# Mutating a minibinder against a DjlA N-terminal domain protein

The target is the co-chaperone DjlA N-terminal domain-containing protein from Rhodobacterales.

Target sequence: MFEKLLARLHLADPPETPMPPADAQHALGALLVRVAKADRTYLFAEIEEIDHLLTDLYDLNPVEAAQMRAQCEKLEAAMPDTAELAHILEAGITEADKERFVRALWRVSAADGHRHESETEVVALATEALGLATERVAALRDPA

Starting binder: SYRFEFSYASDDILVYIEIEDYDDGDLYVHLEVIWNGREIVVDETIDNYTMVVDNDIFLKVAKDGDYLYLWVLFYDGDDFESIDWTARRQ

Here is the predicted structure of the unmutated complex.
Amino acid sequence: MFEKLLARLHLADPPETPMPPADAQHALGALLVRVAKADRTYLFAEIEEIDHLLTDLYDLNPVEAAQMRAQCEKLEAAMPDTAELAHILEAGITEADKERFVRALWRVSAADGHRHESETEVVALATEALGLATERVAALRDPA
Amino acid sequence: SYRFEFSYASDDILVYIEIEDYDDGDLYVHLEVIWNGREIVVDETIDNYTMVVDNDIFLKVAKDGDYLYLWVLFYDGDDFESIDWTARRQ
């Protein structure tokens, strides 16, 4: 089996996803990935929600969104400090965009139909650098 | 129809994938994997551009015009490795 699989591996290597620039778009995507991973799972439902959010936020087609998510996965792995990612995001966005991005973080946390304490903690750490009041961040999760 | 082949090899993962696109909304996927001491062969036609194997291997296809993008995740609960490819119809 193993030797037959090796015989099917042709000379073409798969392209590696490059490390993206650490800018506001990729910092948001990395934070979305981190929320999705916070309960030690990275479920397909959360992957689909991230792609949907990137499509809507940045006007991407499905291929562009999936490619951007793959880049954001590499950035997330390379930057373990959530506060640093959140600072990069904050530096590149307007006040008007802050609440929209917090809603995106909550959307990913809810994608599998369950709420997890660890995802709430990641969202709280991510939003602290944005300067939003704790009550406002909580209100964006459960609008009336 | 268009046929695509993809392969990847690392210390931990060997994977070979064939995708045949019949341009009717269906994709035929042939997947061969060696990972975590497992040897897996799957042949499946999918109509939603996604496939899940044993809850720990996830495959997604996206299409835009002439481009096909394939992304595969291997996830054991603590670590993950994802691999992606882009191909173009000629």
């Amino acid at each position: 089996m193993f030797e037959k699989l090796l015989a099917r591996l042709h000379l073409a290597d798969p392209p590696e996803t490059p490390m993206p620039p650490a800018d506001a778009q990729h910092a948001l995507g990395a934070l979305l990935v981190r929320v999705a991973k916070a309960d030690r799972t990275y479920l397909f439902a959360e992957i689909e929600e991230i792609d949907h959010l990137l499509t809507d936020l940045y006007d991407l087609n499905p291929v562009e969104a999936a490619q951007m998510r793959a880049q954001c996965e590499k950035l997330e792995a390379a930057m373990p400090d959530t506060a640093e990612l959140a600072h990069i995001l904050e530096a590149g966005i307007t006040e008007a965009d802050k609440e929209r991005f917090v809603r995106a973080l909550w959307r990913v946390s809810a994608a599998d139909g369950h709420r997890h304490e660890s995802e709430t903690e990641v969202v709280a750490l991510a939003t602290e650098a944005l300067g939003l009041a704790t009550e406002r961040v909580a209100a964006l999760r459960d609008p009336a | 129809s268009y046929r695509f082949e993809f392969s990847y090899a690392s210390d931990d993962i060997l994977v070979y994938i064939e995708i045949e696109d019949y341009d009717d909304g269906d994709l035929y996927v042939h997947l061969e994997v060696i990972w975590n001491g497992r040897e897996i062969v799957v042949d499946e036609t999918i109509d939603n551009y996604t496939m899940v194997v044993d809850n720990d291997i996830f495959l997604k296809v996206a299409k835009d015009g002439d481009y096909l993008y394939l992304w595969v995740l291997f996830y054991d609960g603590d670590d993950f490795e994802s691999i992606d490819w882009t191909a173009r119809r000629q």

All structures and binding effects here are computed, not measured.

## Leucine in place of Lys60

The binder's Lys60 rests on target Phe44 and forms a salt bridge with Asp51, though it sits near the positive Arg69. With leucine here, the binder is predicted to grip worse than its parent, the best design so far. No reliable pose emerges, which suggests that the salt bridge outweighs the repulsion.

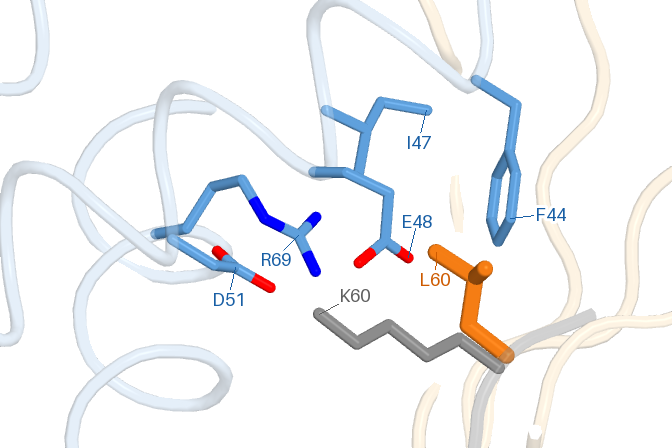
Leucine in place of Lys60, overlaid on the parent's pose near target Phe44, Asp51 and Arg69, with the old side chain gray, the new one orange and target residues blue. Only one of the repeated predictions is pictured each time, with dashes for its possible hydrogen bonds; the discussion ignores those that don't recur across predictions.

## Glutamate in place of Trp71

The binder's Trp71 lies against target Ile47 and Arg69. With glutamate, predicted affinity improves over the parent. Glu71 forms a salt bridge with Arg69, and binder Phe80 gains contact with target Tyr42. Pairing with the arginine seems worth more than covering it, even with target Glu73 nearby. This variant becomes the parent.

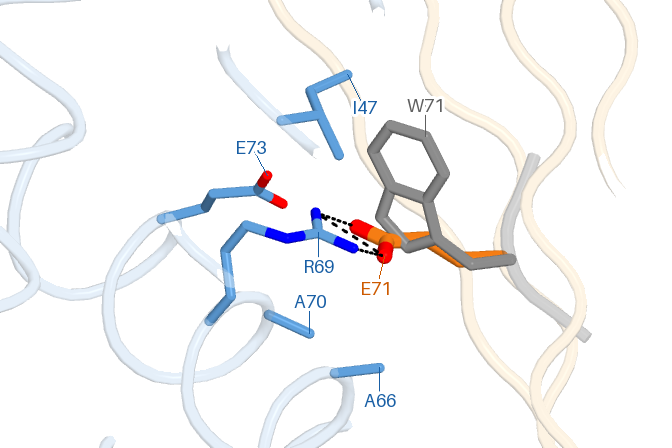
Glutamate in place of Trp71, with target Ile47, Arg69 and Glu73.

## Glutamine in place of Glu39

The binder's Glu39 touches target Phe2. With glutamine in place, modelled binding is about the same. The similarly shaped amide keeps the contact, so the charge appears dispensable. The parent is unchanged.

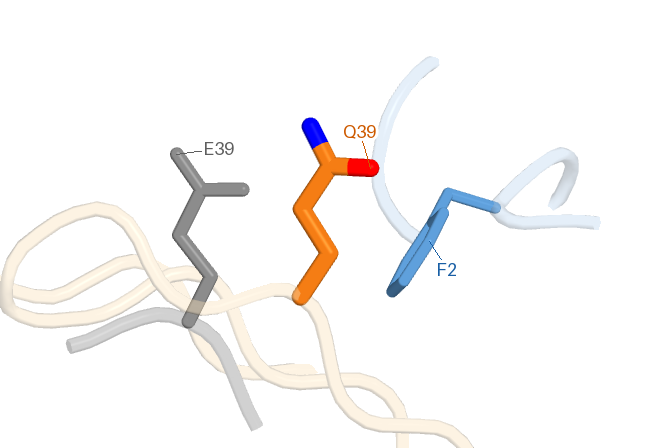
Glutamine in place of Glu39, beside target Phe2.

## Leucine in place of Tyr8

The binder's Tyr8 touched target Pro14 in the starting design but has no steady partner in the parent. After mutation to leucine, computed binding moves downward, and the model finds no convincing pose. The parent's contacts do not explain this loss.

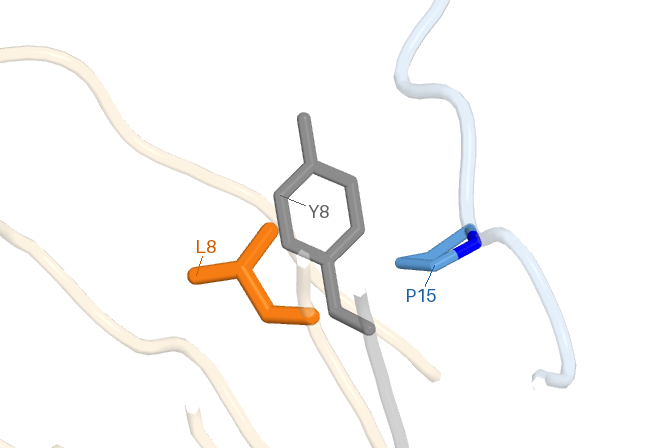
Leucine in place of Tyr8, overlaid on the parent's pose near target Pro15.

## Valine in place of Glu39

The parent still has Glu39 against target Phe2. With valine, the binder is expected to hold the target less well, and its placement becomes uncertain. Since glutamine is tolerated, this position may need a longer or more polar side chain.

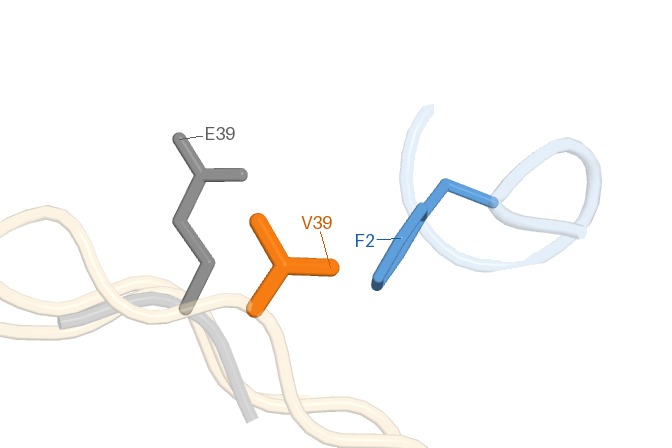
Valine in place of Glu39, beside target Phe2.

## Leucine in place of Tyr69

The binder's Tyr69 spans Val63, Ala66 and Gln67 on a target helix. With leucine, predicted affinity falls far below the parent's. No dependable pose remains. A broad ring probably covers this stretch of helix in a way the smaller, branched leucine cannot.

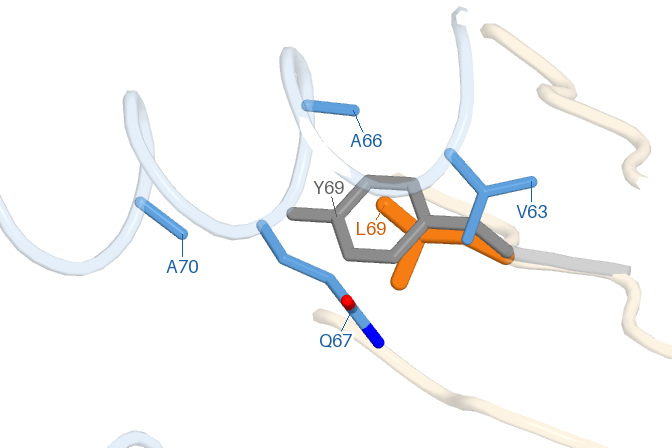
Leucine in place of Tyr69, with target Val63, Ala66 and Gln67.

## Lysine in place of Glu71

The binder's Glu71 pairs with target Arg69 and lies near Glu73. With lysine in place, modelled binding is far weaker, and the binder has no well-defined position. Reversing the charge likely turns attraction to Arg69 into repulsion. The preference for glutamate over tryptophan, and its much clearer one over lysine, suggests that the arginine dominates this spot.

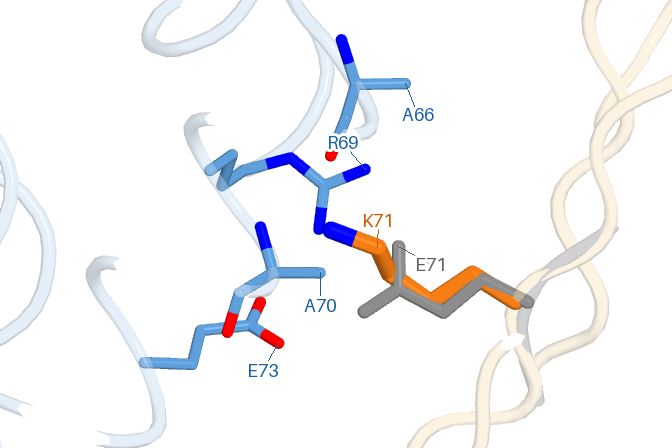
Lysine in place of Glu71, overlaid on the parent's pose near target Arg69 and Glu73.

## Tryptophan in place of Tyr8

The binder's Tyr8 still lacks a steady target contact. With tryptophan, computed binding moves neither up nor down. The larger ring reaches target Pro14 without evident benefit, and the parent stays. Given the leucine result, an aromatic side chain may be what matters here.

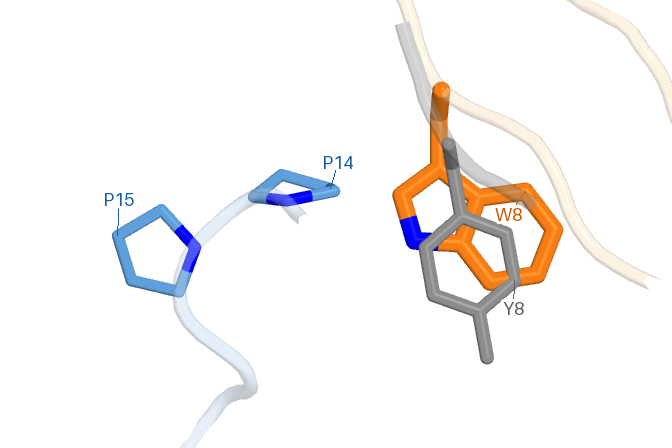
Tryptophan in place of Tyr8, with target Pro14 and Pro15.

## Tyrosine in place of Asp64

The binder's Asp64 hydrogen-bonds to target Asn61 and touches Val63. With tyrosine, the binder is predicted to grip far better. Tyr64 gives up the hydrogen bond but lies across Asn61, Pro62 and Val63, while binder Trp85 regains contact with target Pro14. The largely nonpolar start of this target helix plausibly suits a ring better than a carboxylate. This variant is the new parent.

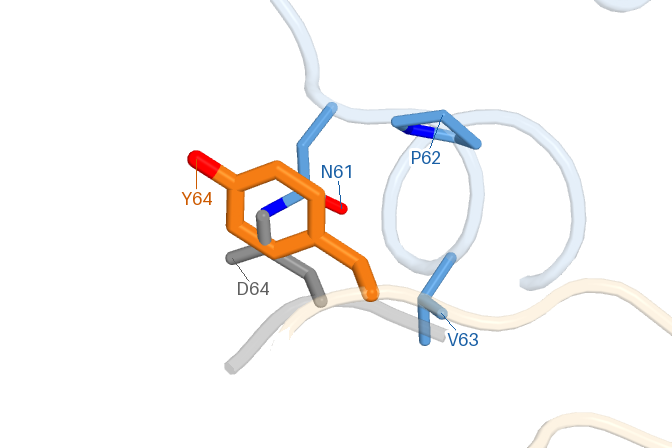
Tyrosine in place of Asp64, with target Asn61, Pro62 and Val63.

## Lysine in place of Val15

The binder's Val15 makes no consistent contact with the target. With lysine, predicted affinity drops below the parent's. Lys15 finds no partner either, but the pose shifts, and binder Leu14, Glu32 and Ile34 all lose target Leu5. Valine favors strands, so it may support the sheet that positions those residues.

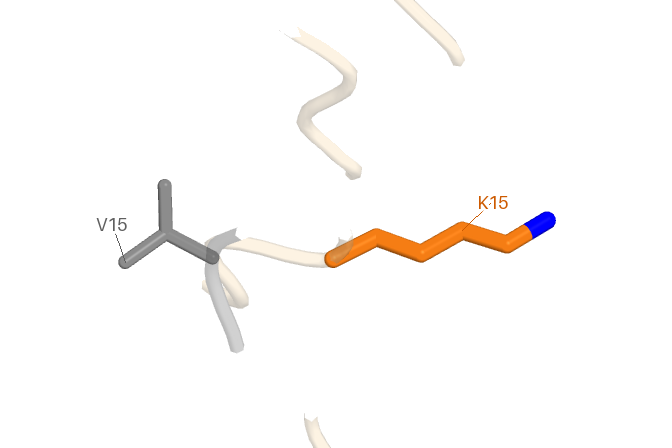
Lysine in place of Val15, with no target residue close enough to draw.

## Proline in place of Phe58

The binder's Phe58 sits against target Phe44. With proline in place, modelled binding is stronger. Pro58 contacts target Leu43 and Ile47 instead. Binder Thr50 gains a hydrogen bond to target Glu48, binder Ala9 gains a backbone hydrogen bond to target Asp13, and binder Lys60 is no longer close to target Arg69. Proline often disrupts strands, but here its compact ring may let the surfaces settle together. The mutation is carried forward.

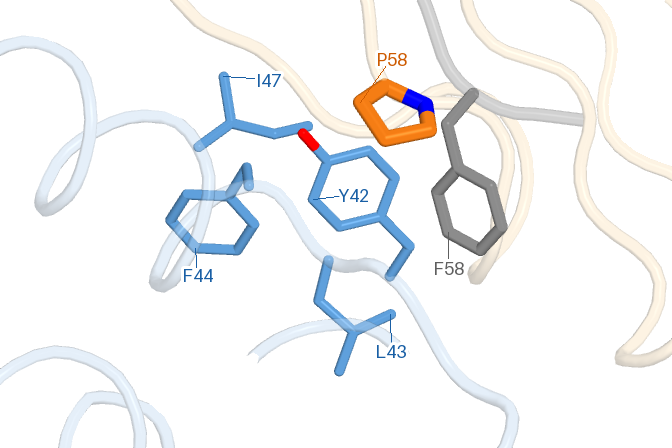
Proline in place of Phe58, with target Leu43, Phe44 and Ile47.

## Alanine in place of Ser7

The binder's Ser7 hydrogen-bonds to the backbone of target Arg8 and touches Leu11. With alanine, computed binding holds level. Ala7 only grazes the target, and binder Ile83 loses target Pro14. A new hydrogen bond from binder Tyr69 to the backbone of target Ala66 may compensate. The parent keeps its serine.

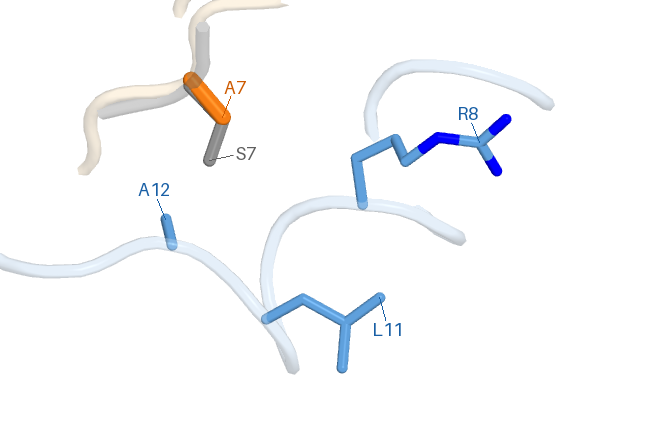
Alanine in place of Ser7, with target Arg8, Leu11 and Ala12.

## Aspartate in place of Tyr64

The binder's Tyr64 covers target Asn61, Pro62 and Val63. With aspartate restored, the binder is expected to grip far worse. The hydrogen bond to Asn61 returns, but the Pro62 contact goes. This mirrors the earlier exchange and suggests that the ring's coverage matters with Pro58 present too.

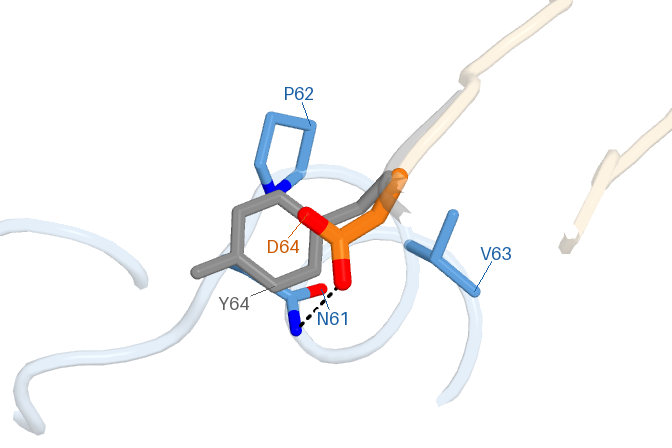
Aspartate in place of Tyr64, with target Asn61, Pro62 and Val63.

## Tyrosine in place of His30

The binder's His30 only brushes target Lys4. With tyrosine, predicted affinity stays near the parent's. Tyr30 makes fuller contact with Lys4, and binder Arg3 is no longer near target Arg8, but binder Ser7 loses target Leu11. These small changes may cancel out, and the mutation is not kept.

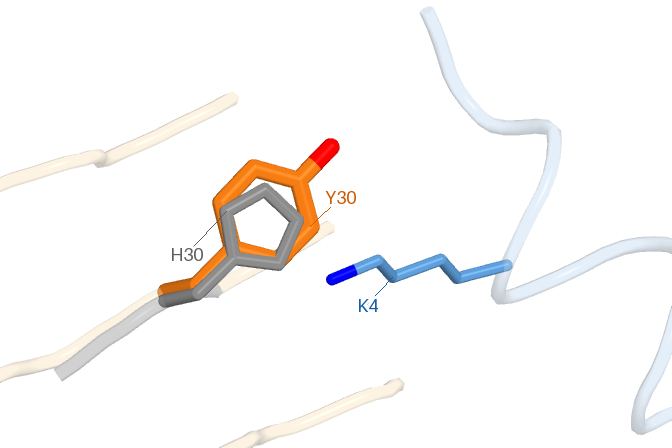
Tyrosine in place of His30, beside target Lys4.

## Alanine in place of Val41

The binder's Val41 touches target Phe2. With alanine in place, modelled binding is much the same. Ala41 still reaches Phe2, while binder Arg3 comes near the like-charged target Lys4. Valine's extra bulk appears to add little, but the parent retains it.

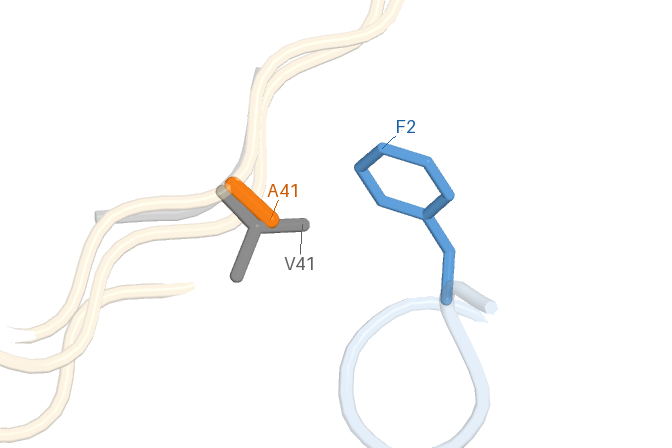
Alanine in place of Val41, beside target Phe2.

## Glutamate in place of Leu14

The binder's Leu14 rests on target Leu5. With glutamate, computed binding shows no clear movement. Glu14 merely skims target Phe2, Leu5, Leu6 and Leu9. Binder Glu5 loses its salt bridge to target Arg8, and binder Ser7 loses its hold on target Arg8 and Leu11. It is unclear why these losses cost so little. The parent stays.

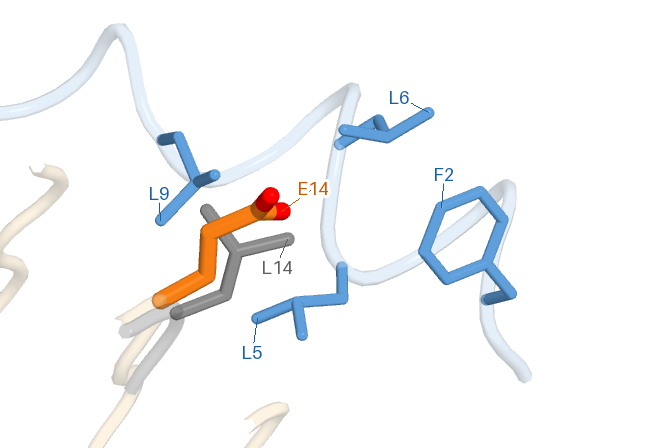
Glutamate in place of Leu14, with target Phe2, Leu5, Leu6 and Leu9.

## Valine in place of Ala62

The binder's Ala62 fits against target Pro62 and Val63. With valine, the binder is predicted to grip less well. Val62 keeps both partners, and binder Tyr69 gains a hydrogen bond to the backbone of target Ala66. However, binder Ser7 and Thr50 lose their hydrogen bonds, and binder Lys60 again approaches target Arg69. The added bulk may nudge the binder out of its seat, so alanine stays.

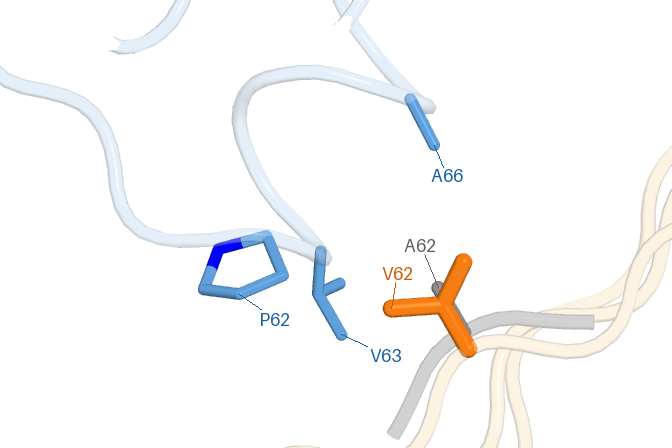
Valine in place of Ala62, with target Pro62, Val63 and Ala66.

## The final design

The best design carries glutamate in place of Trp71, tyrosine in place of Asp64 and proline in place of Phe58. It is predicted to bind far better than the starting binder, with a confidently modelled interface.

Final binder: SYRFEFSYASDDILVYIEIEDYDDGDLYVHLEVIWNGREIVVDETIDNYTMVVDNDIPLKVAKYGDYLYLEVLFYDGDDFESIDWTARRQ

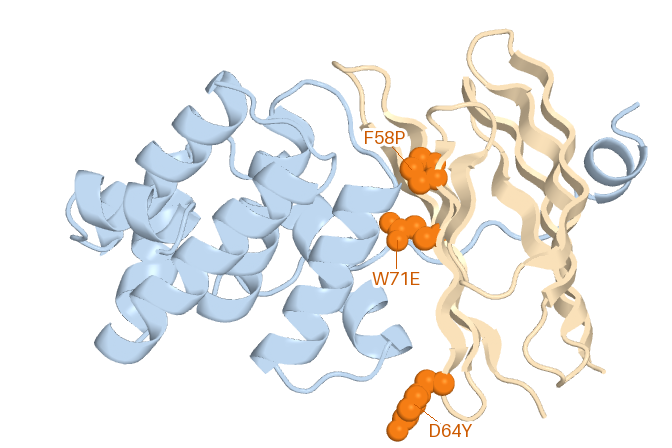
The final complex, with the target pale blue, the binder pale orange and the mutated side chains as orange spheres.

## What this target wants from a binder

The predictions favor aromatic coverage of the target surface from Asn61 to Gln67, supplied by binder Tyr64 and Tyr69, with a small alanine at binder position 62. They also favor matched charges: binder Glu71 against target Arg69, and binder Lys60 against target Glu48 and Asp51. Compact proline at binder position 58 suits target Leu43 and Ile47.

Contacts with the target's N-terminal region are more forgiving, as binder positions 7, 14, 30 and 41 each accept a substitution with little predicted change. Even so, the model prefers an aromatic residue at binder position 8, glutamate or glutamine at 39, and valine over lysine at 15.

On the binder, the predictions argue most strongly against lysine at 71, leucine at 69 and aspartate at 64. They also disfavor leucine at 8 or 60 and valine at 39 or 62.